# Tuning a minibinder against a Spirochaetota (2Fe-2S)-binding protein

The target is a (2Fe-2S)-binding protein from Spirochaetota, or possibly one domain of it.

Target sequence: MMIPFTLNGSEVFIDANPGERLVHVLRRFGLAGTKEGCLSGKCGSCMVLLNGNAVPSCIIPIFQVKNTTIMTIEKFAETDAYADIVEGFRLAGVSMCGFCNTGKILTAHTLLEENIKPTKQDINNWFSGNLCRCTSIDDLYAGVRQAGLLRRKRDHGK

Starting minibinder, 63 residues: QEFFSYEEFKDLYEAYKSFYGGKNATPQNFVKFQLKNMKNPEEKEEYKKFLEKQAKKLEKELQ

In silico complex, binder last:
């Protein structure tokens, strides 16, 4: 089956079985930042933006992405939104264990798109399946709040 | 139409449940999650029928 979609701003067409997992397809494009970590949704290392929503690519069959837009961490890392989240996490001392970085960053981005001043309950709800043991809810709350401040300053600056 | 096996459906659901966890990770919410970003009504309806069939089968197994 030929599957057309937009990947990191470019139109692509792939021939794949409709049940093939998106993470496997993305790695064929050499996108090493989108990792096949646990393949069970436990670590968030396979997170991508599907039409702007943070989803684990290991639970998305390729049929579902037909005529959608996929942005991986490689492309998102080029944005000011990424820079503000990473800096906010650094300032708040959020622990980044490598495998969970992609999931934390993309989940924080989508939360801040929905609510620029998220509550602690928002953090708990949005990160419920994406927490690793190296980062507490309190640390994520502080980091996302810092990222939100930096994003607001950028939007009002100059 | 068969998009993937029932065993693949169960593996995807367990991954969804592990990632999104908590009381709201039901088979029905997994089906809603899978359909959320689909825009073509015909493809969405075909996929929905497949997913609902698998979800009913899983719900019976969980009895």
């Amino acid at each position: 089956m030929m599957i057309p979609f937009t990947l990191n701003g470019s139109e692509v067409f792939i021939d794949a079985n409709p049940g093939e997992r998106l993470v496997h397809v993305l790695r064929r494009f050499g996108l090493a930042g989108t990792k096949e970590g646990c393949l069970s949704g436990k670590c968030g290392s396979c997170m991508v933006l599907l039409n702007g929503n943070a989803v684990p690519s290991c639970i998305i069959p390729i049929f579902q992405v037909k005529n959608t837009t996929i942005m991986t961490i490689e492309k998102f890392a080029e944005t000011d939104a990424y820079a503000d989240i990473v800096e906010g996490f650094r300032l708040a001392g959020v622990s980044m264990c490598g495998f969970c970085n992609t999931g934390k960053i993309l989940t924080a981005h989508t939360l801040l798109e929905e609510n620029i001043k998220p509550t602690k309950q928002d953090i708990n709800n949005w990160f419920s399946g994406n927490l690793c043991r190296c980062t507490s809810i309190d640390d994520l709350y502080a980091g996302v709040r810092q990222a939100g401040l930096l994003r607001r300053k950028r939007d009002h600056g100059k | 139409q068969e998009f993937f096996s029932y065993e693949e459906f169960k593996d995807l659901y367990e991954a969804y449940k592990s990632f999104y966890g908590g009381k709201n990770a039901t088979p029905q919410n997994f089906v809603k999650f899978q359909l959320k970003n689909m825009k073509n009504p015909e493809e969405k309806e075909e996929y929905k029928k497949f997913l609902e069939k698998q979800a009913k089968k899983l719900e019976k197994e969980l009895q």

The site on the target includes a hydrophobic stretch made of Val55, Pro56, Ile59, Ile60, Pro61 and Phe63. Around it lie the N-terminus and loops bearing Asn17 to Arg21, Leu39 to Lys42, and Lys66.

All structures and outcomes here are computed predictions about the interface, not measurements. Each trial modifies the template, meaning the best design so far, and is compared with it.

## Trial 1: Position 33

Changing phenylalanine 33 to tryptophan in the binder's second helix leaves performance level with the template in silico. Phe33 rests against the target's Val55, Ile59 and Ile60, and the indole keeps these while reaching Pro56. The patch seems to accept a larger ring without rewarding it, so Phe33 stays.

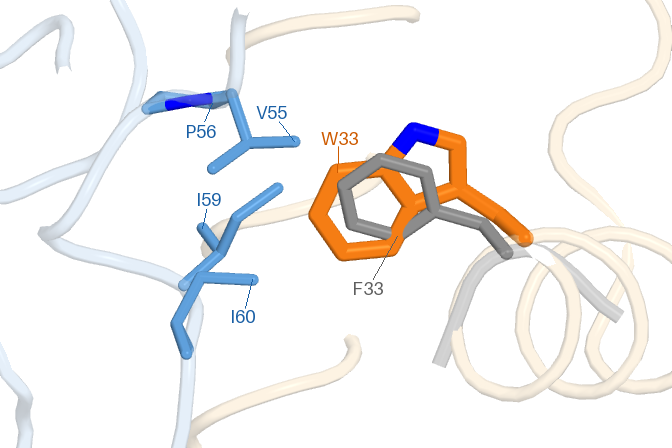
Phenylalanine 33 (gray) to tryptophan (orange), with target residues Val55, Pro56, Ile59 and Ile60 in blue. These views use one predicted model apiece and draw its polar contacts as dashes; the description keeps to bonds found in a majority of the models.

## Trial 2: Position 4

Phenylalanine 4 to isoleucine, in the binder's N-terminal loop, makes no appreciable difference. The ring lies against target Gly19 and Pro61, whereas isoleucine only grazes Gly19 and Phe63, and binder Met38 loses Phe63. These losses appear to cost little, and the template is unchanged.

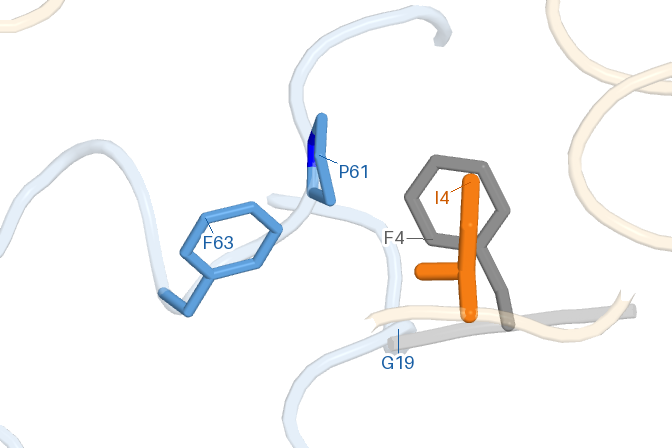
Phenylalanine 4 to isoleucine, beside target Gly19, Pro61 and Phe63.

## Trial 3: Position 16

With tyrosine 16 to valine in the first helix, the design underperforms in silico. Tyr16 leans on target Ile59, but the valine variant cannot be placed reliably on the target. Shorter reach and the lower helix propensity of a β-branched residue are both plausible causes. Tyr16 is retained.

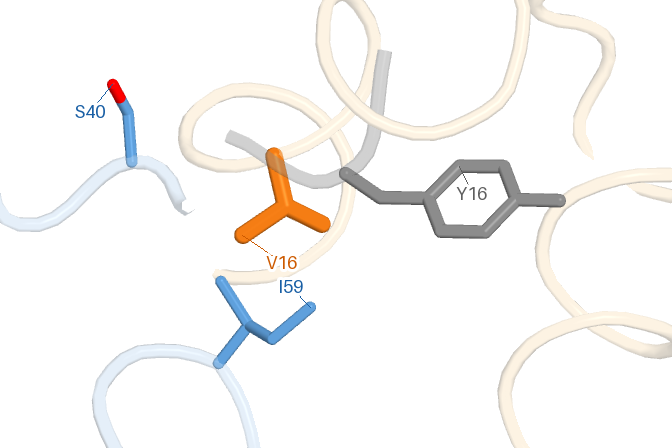
Tyrosine 16 to valine, with target Ser40 and Ile59.

## Trial 4: Position 4

The substitution of phenylalanine 4 to threonine roughly matches the template. Threonine holds on to target Pro61 but not Gly19. Elsewhere, binder Leu12 picks up Pro61 and binder Lys39 meets Asn51, while Met38 leaves Phe63. A small polar side chain seems tolerable in this loop, but it is not carried forward.

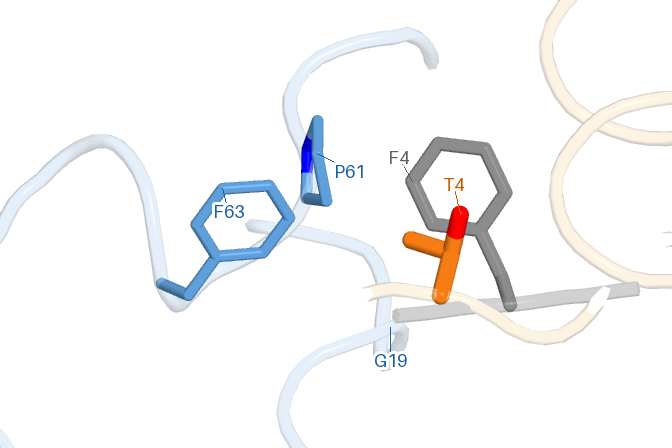
Phenylalanine 4 to threonine, near target Gly19, Pro61 and Phe63.

## Trial 5: Position 15

Alanine 15 to serine, in the first helix, outperforms the template in silico. The alanine methyl sits against target Ser40, while serine instead hydrogen-bonds to Arg21. Adding a polar partner for the arginine with very little bulk may explain the gain in this background. Ser15 enters the template.

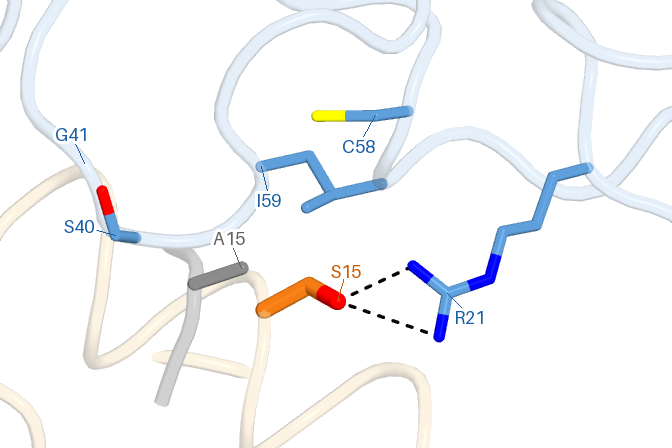
Alanine 15 to serine, among target Arg21, Ser40, Gly41 and Ile59.

## Trial 6: Position 19

Performance holds steady after changing phenylalanine 19 to tyrosine in the first helix. Phe19 contacts target Pro56 and Gly129, and tyrosine adds Gly41 and Met47. The shared aromatic ring probably does the useful work, with little need for a hydroxyl. Phe19 remains.

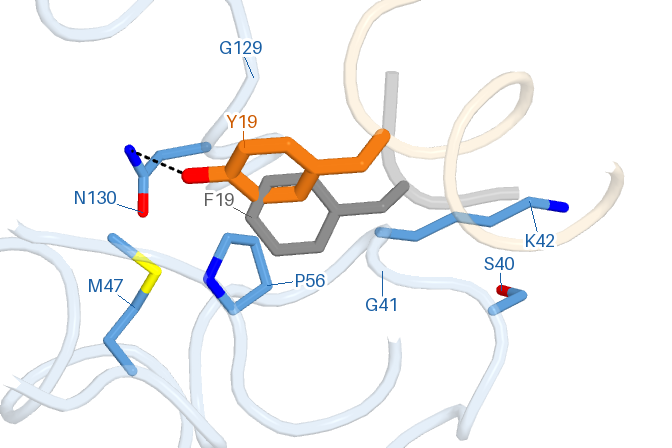
Phenylalanine 19 to tyrosine, with target Gly41, Met47, Pro56 and Gly129.

## Trial 7: Position 20

Tyrosine 20 to histidine, also in the first helix, underperforms in silico. Tyr20 covers part of target Ile59, while the smaller, more polar imidazole finds no lasting partner. Binder Leu12 also loses Arg21. Binder Phe19 gains Ile59 and Ser15 bonds to the backbone of target Leu39, but these apparently fail to compensate. The template keeps Tyr20.

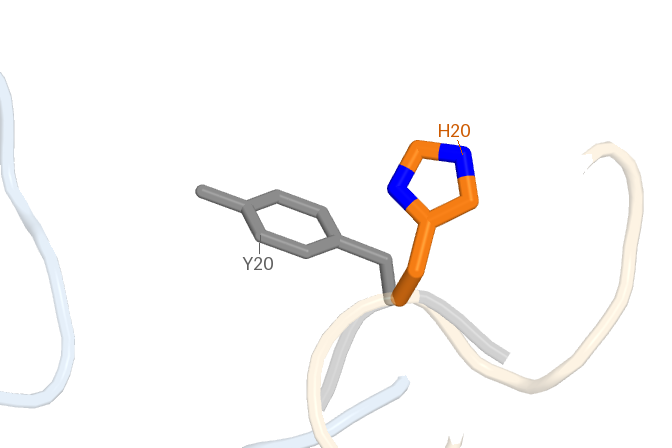
Tyrosine 20 to histidine, with the old binder overlaid on the new pose and no target residue near enough to draw.

## Trial 8: Position 18

Changing serine 18 to glutamate in the first helix is neutral in silico. Glutamate preserves the contact with target Ser40 and forms a salt bridge to Lys42. Binder Ser15 and Phe19 also gain hydrogen bonds to the backbone of that target loop. The cost of desolvating the charges may offset these additions, and Ser18 stays.

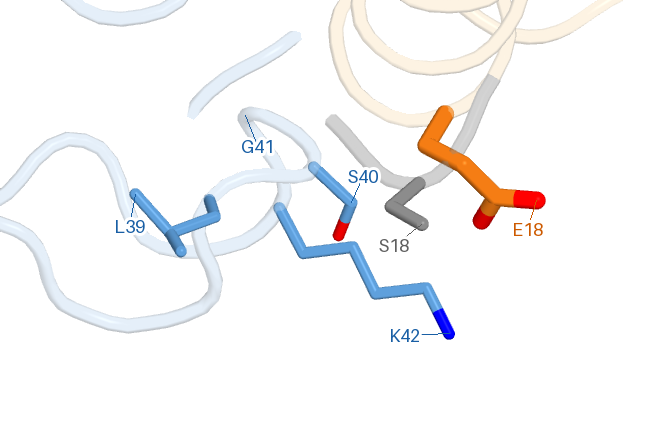
Serine 18 to glutamate, alongside target Leu39, Ser40, Gly41 and Lys42.

## Trial 9: Position 4

Phenylalanine 4 to valine performs on a par with the template. Valine keeps target Gly19 and trades Pro61 for Phe63. Together with the isoleucine and threonine results, this suggests that the loop position is undemanding. Phe4 is kept.

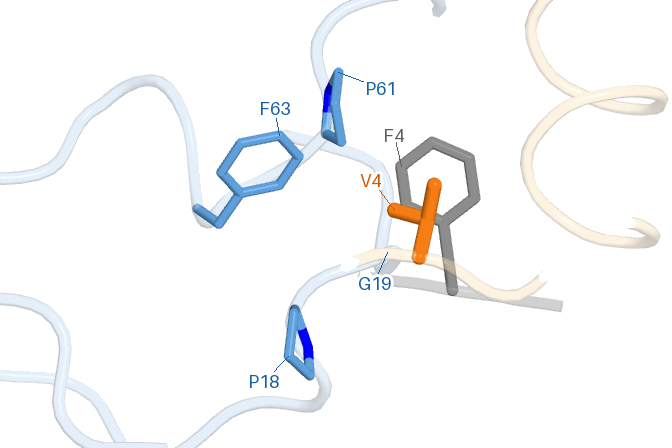
Phenylalanine 4 to valine, with target Pro18, Gly19, Pro61 and Phe63.

## Trial 10: Position 12

A design carrying leucine 12 to phenylalanine in the first helix outperforms the template in silico. Leucine touches target Arg21, Ile59 and Pro61, and the ring extends this footprint to Gly19 and Ile60. Its broad face likely spans the space between the Arg21 loop and the hydrophobic stretch more fully. Phe12 is adopted.

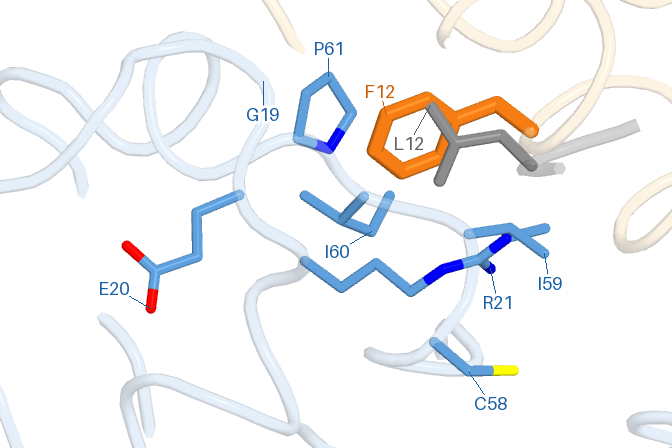
Leucine 12 to phenylalanine, among target Gly19, Arg21, Ile59, Ile60 and Pro61.

## Trial 11: Positions 11 and 15

Together, aspartate 11 to tyrosine and serine 15 to tyrosine underperform by a wide margin in silico. In the template, the Asp11 backbone and Ser15 both hydrogen-bond to target Arg21, but the variant has no dependable placement. Bulky rings a helical turn apart may crowd the interface, although neither substitution can be blamed alone. Both are dropped.

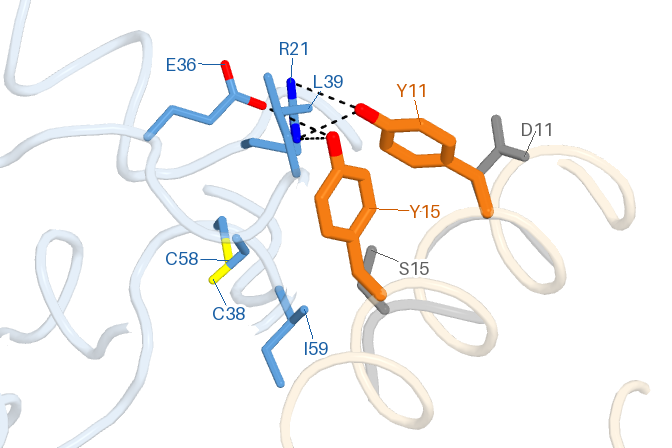
Aspartate 11 to tyrosine and serine 15 to tyrosine, with target Arg21, Glu36, Leu39 and Ile59.

## Trial 12: Position 47

Tyrosine 47 to tryptophan, in the third helix, greatly outperforms the template in silico. Tyrosine meets only target Phe63, whereas the indole also reaches Met1 and Pro18, plausibly joining them in one nonpolar cluster.

Nearby contacts rearrange. Binder Glu2 gains Pro18 and a hydrogen bond to the Met1 backbone, and binder Gln34 exchanges its bond to the Ile59 backbone for contact with Phe63. Binder Phe3 loses Phe63, and Phe4 loses Pro61. Trp47 joins the template.

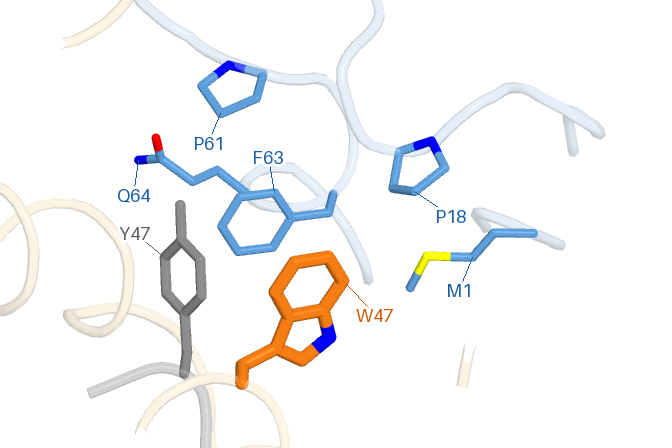
Tyrosine 47 to tryptophan, with target Met1, Pro18 and Phe63.

## Trial 13: Position 2

Little changes in performance with glutamate 2 to glutamine in the N-terminal loop. Both residues lie against target Pro18, and the hydrogen bond moves from the Met1 backbone to Asn17. The negative charge therefore seems dispensable, but the template retains Glu2.

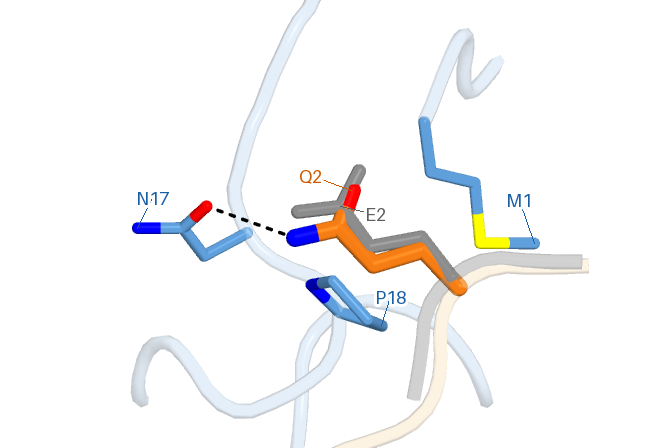
Glutamate 2 to glutamine, beside target Met1, Asn17 and Pro18.

## Trial 14: Positions 8 and 15

Pairing glutamate 8 to glutamine with serine 15 to alanine, both in the first helix, yields a design that outperforms in silico. Glu8 only brushes target Gly19, and Gln8 is similarly marginal near Asn17 and Gly19. Ala15 keeps serine's contacts with target Ser40 and Ile59 but gives up a hydrogen bond to the Leu39 backbone. Binder Glu2 gains a bond to Asn17, and Phe33 reaches Gln64.

Going into this trial, Ser15 no longer bonds to Arg21 as it does in trial 5, so its hydroxyl may have lost its value. The effects of the two substitutions cannot be separated, and both are carried forward.

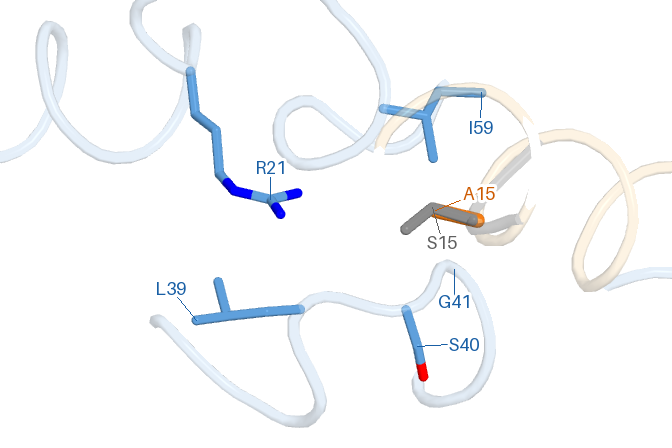
Serine 15 to alanine, with target Arg21, Leu39, Ser40 and Ile59.

## Trial 15: Position 12

Returning phenylalanine 12 to leucine underperforms in silico. Leucine retains target Ile59 and Pro61 but falls short of Gly19, Arg21 and Ile60. Binder Gln8 engages Asn17 and Gly19, yet Glu2 loses Asn17, Tyr16 loses Ile59 and Phe33 loses Val55. The result agrees with trial 10 and suggests that the ring also helps seat its neighbours. Phe12 stays.

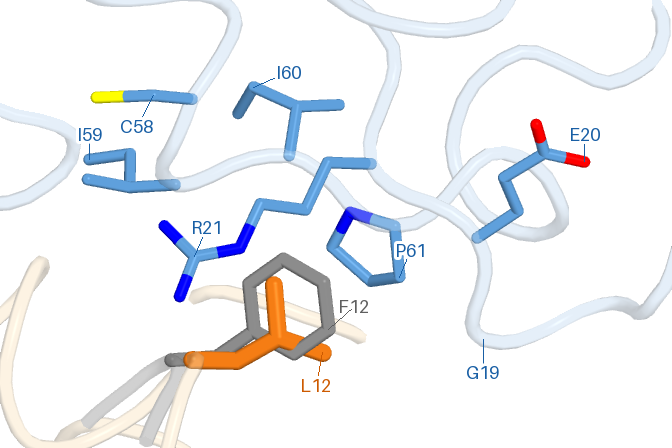
Phenylalanine 12 to leucine, among target Gly19, Arg21, Ile59, Ile60 and Pro61.

## Trial 16: Position 47

On reverting tryptophan 47 to tyrosine, the design underperforms heavily in silico. Tyrosine keeps target Phe63 but surrenders Met1 and Pro18. Binder Glu2 also loses Asn17 and Pro18. Binder Phe4 shifts from Phe63 to Pro61, Phe3 regains Phe63 and Gln34 meets Pro61, apparently a poor exchange for the indole's reach. Trp47 is retained.

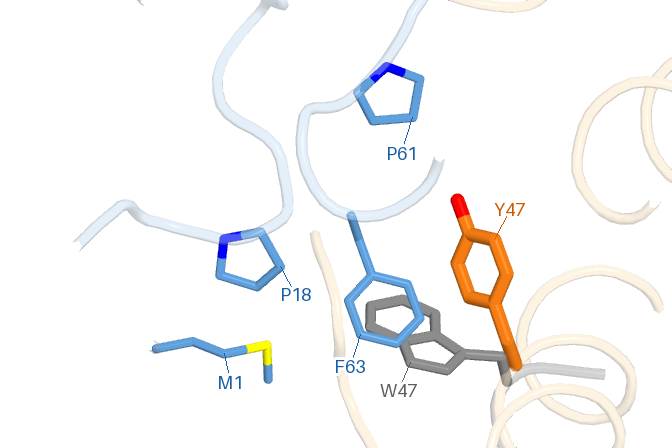
Tryptophan 47 to tyrosine, with target Met1, Pro18, Pro61 and Phe63.

## The resulting design

The best design is the template from trial 14, which far outperforms the starting binder in silico and has a confidently predicted interface. It differs from the start by glutamate 8 to glutamine, leucine 12 to phenylalanine and tyrosine 47 to tryptophan. Position 15 is back to alanine.

Final sequence: QEFFSYEQFKDFYEAYKSFYGGKNATPQNFVKFQLKNMKNPEEKEEWKKFLEKQAKKLEKELQ

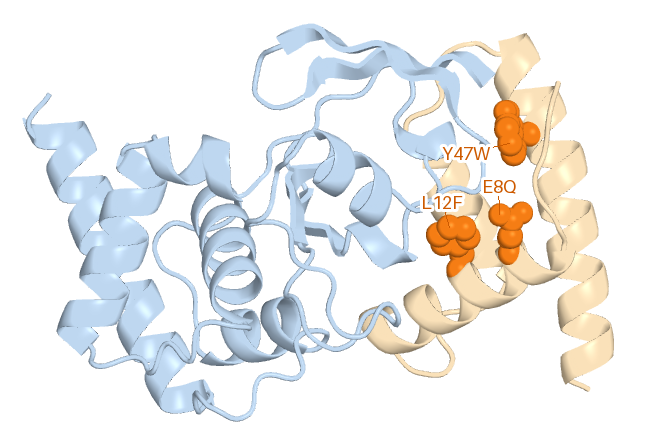
The whole final complex, with the target pale blue, the binder pale orange and the side chains that differ from the start as orange spheres.

## What this target wants from a binder

The predictions favor large aromatic side chains that link the target's hydrophobic stretch to its Asn17 to Arg21 loop. Tryptophan at binder position 47, against Met1, Pro18 and Phe63, has the largest benefit. Phenylalanine at 12, against Gly19, Arg21 and Ile59 to Pro61, also helps. A reversal supports each preference.

Around target Ile59, the predictions favor keeping the binder's tyrosines at 16 and 20. Position 19 does about equally well with phenylalanine or tyrosine, and 33 with phenylalanine or tryptophan. Position 15 appears suited to a small residue, with the choice of alanine or serine possibly depending on its surroundings.

The changes to avoid are valine at 16, histidine at 20, leucine at 12, tyrosine at 47 and paired tyrosines at 11 and 15. Loop positions 2 and 4 tolerate the substitutions tried, and a salt bridge from position 18 to target Lys42 brings no predicted gain in binding.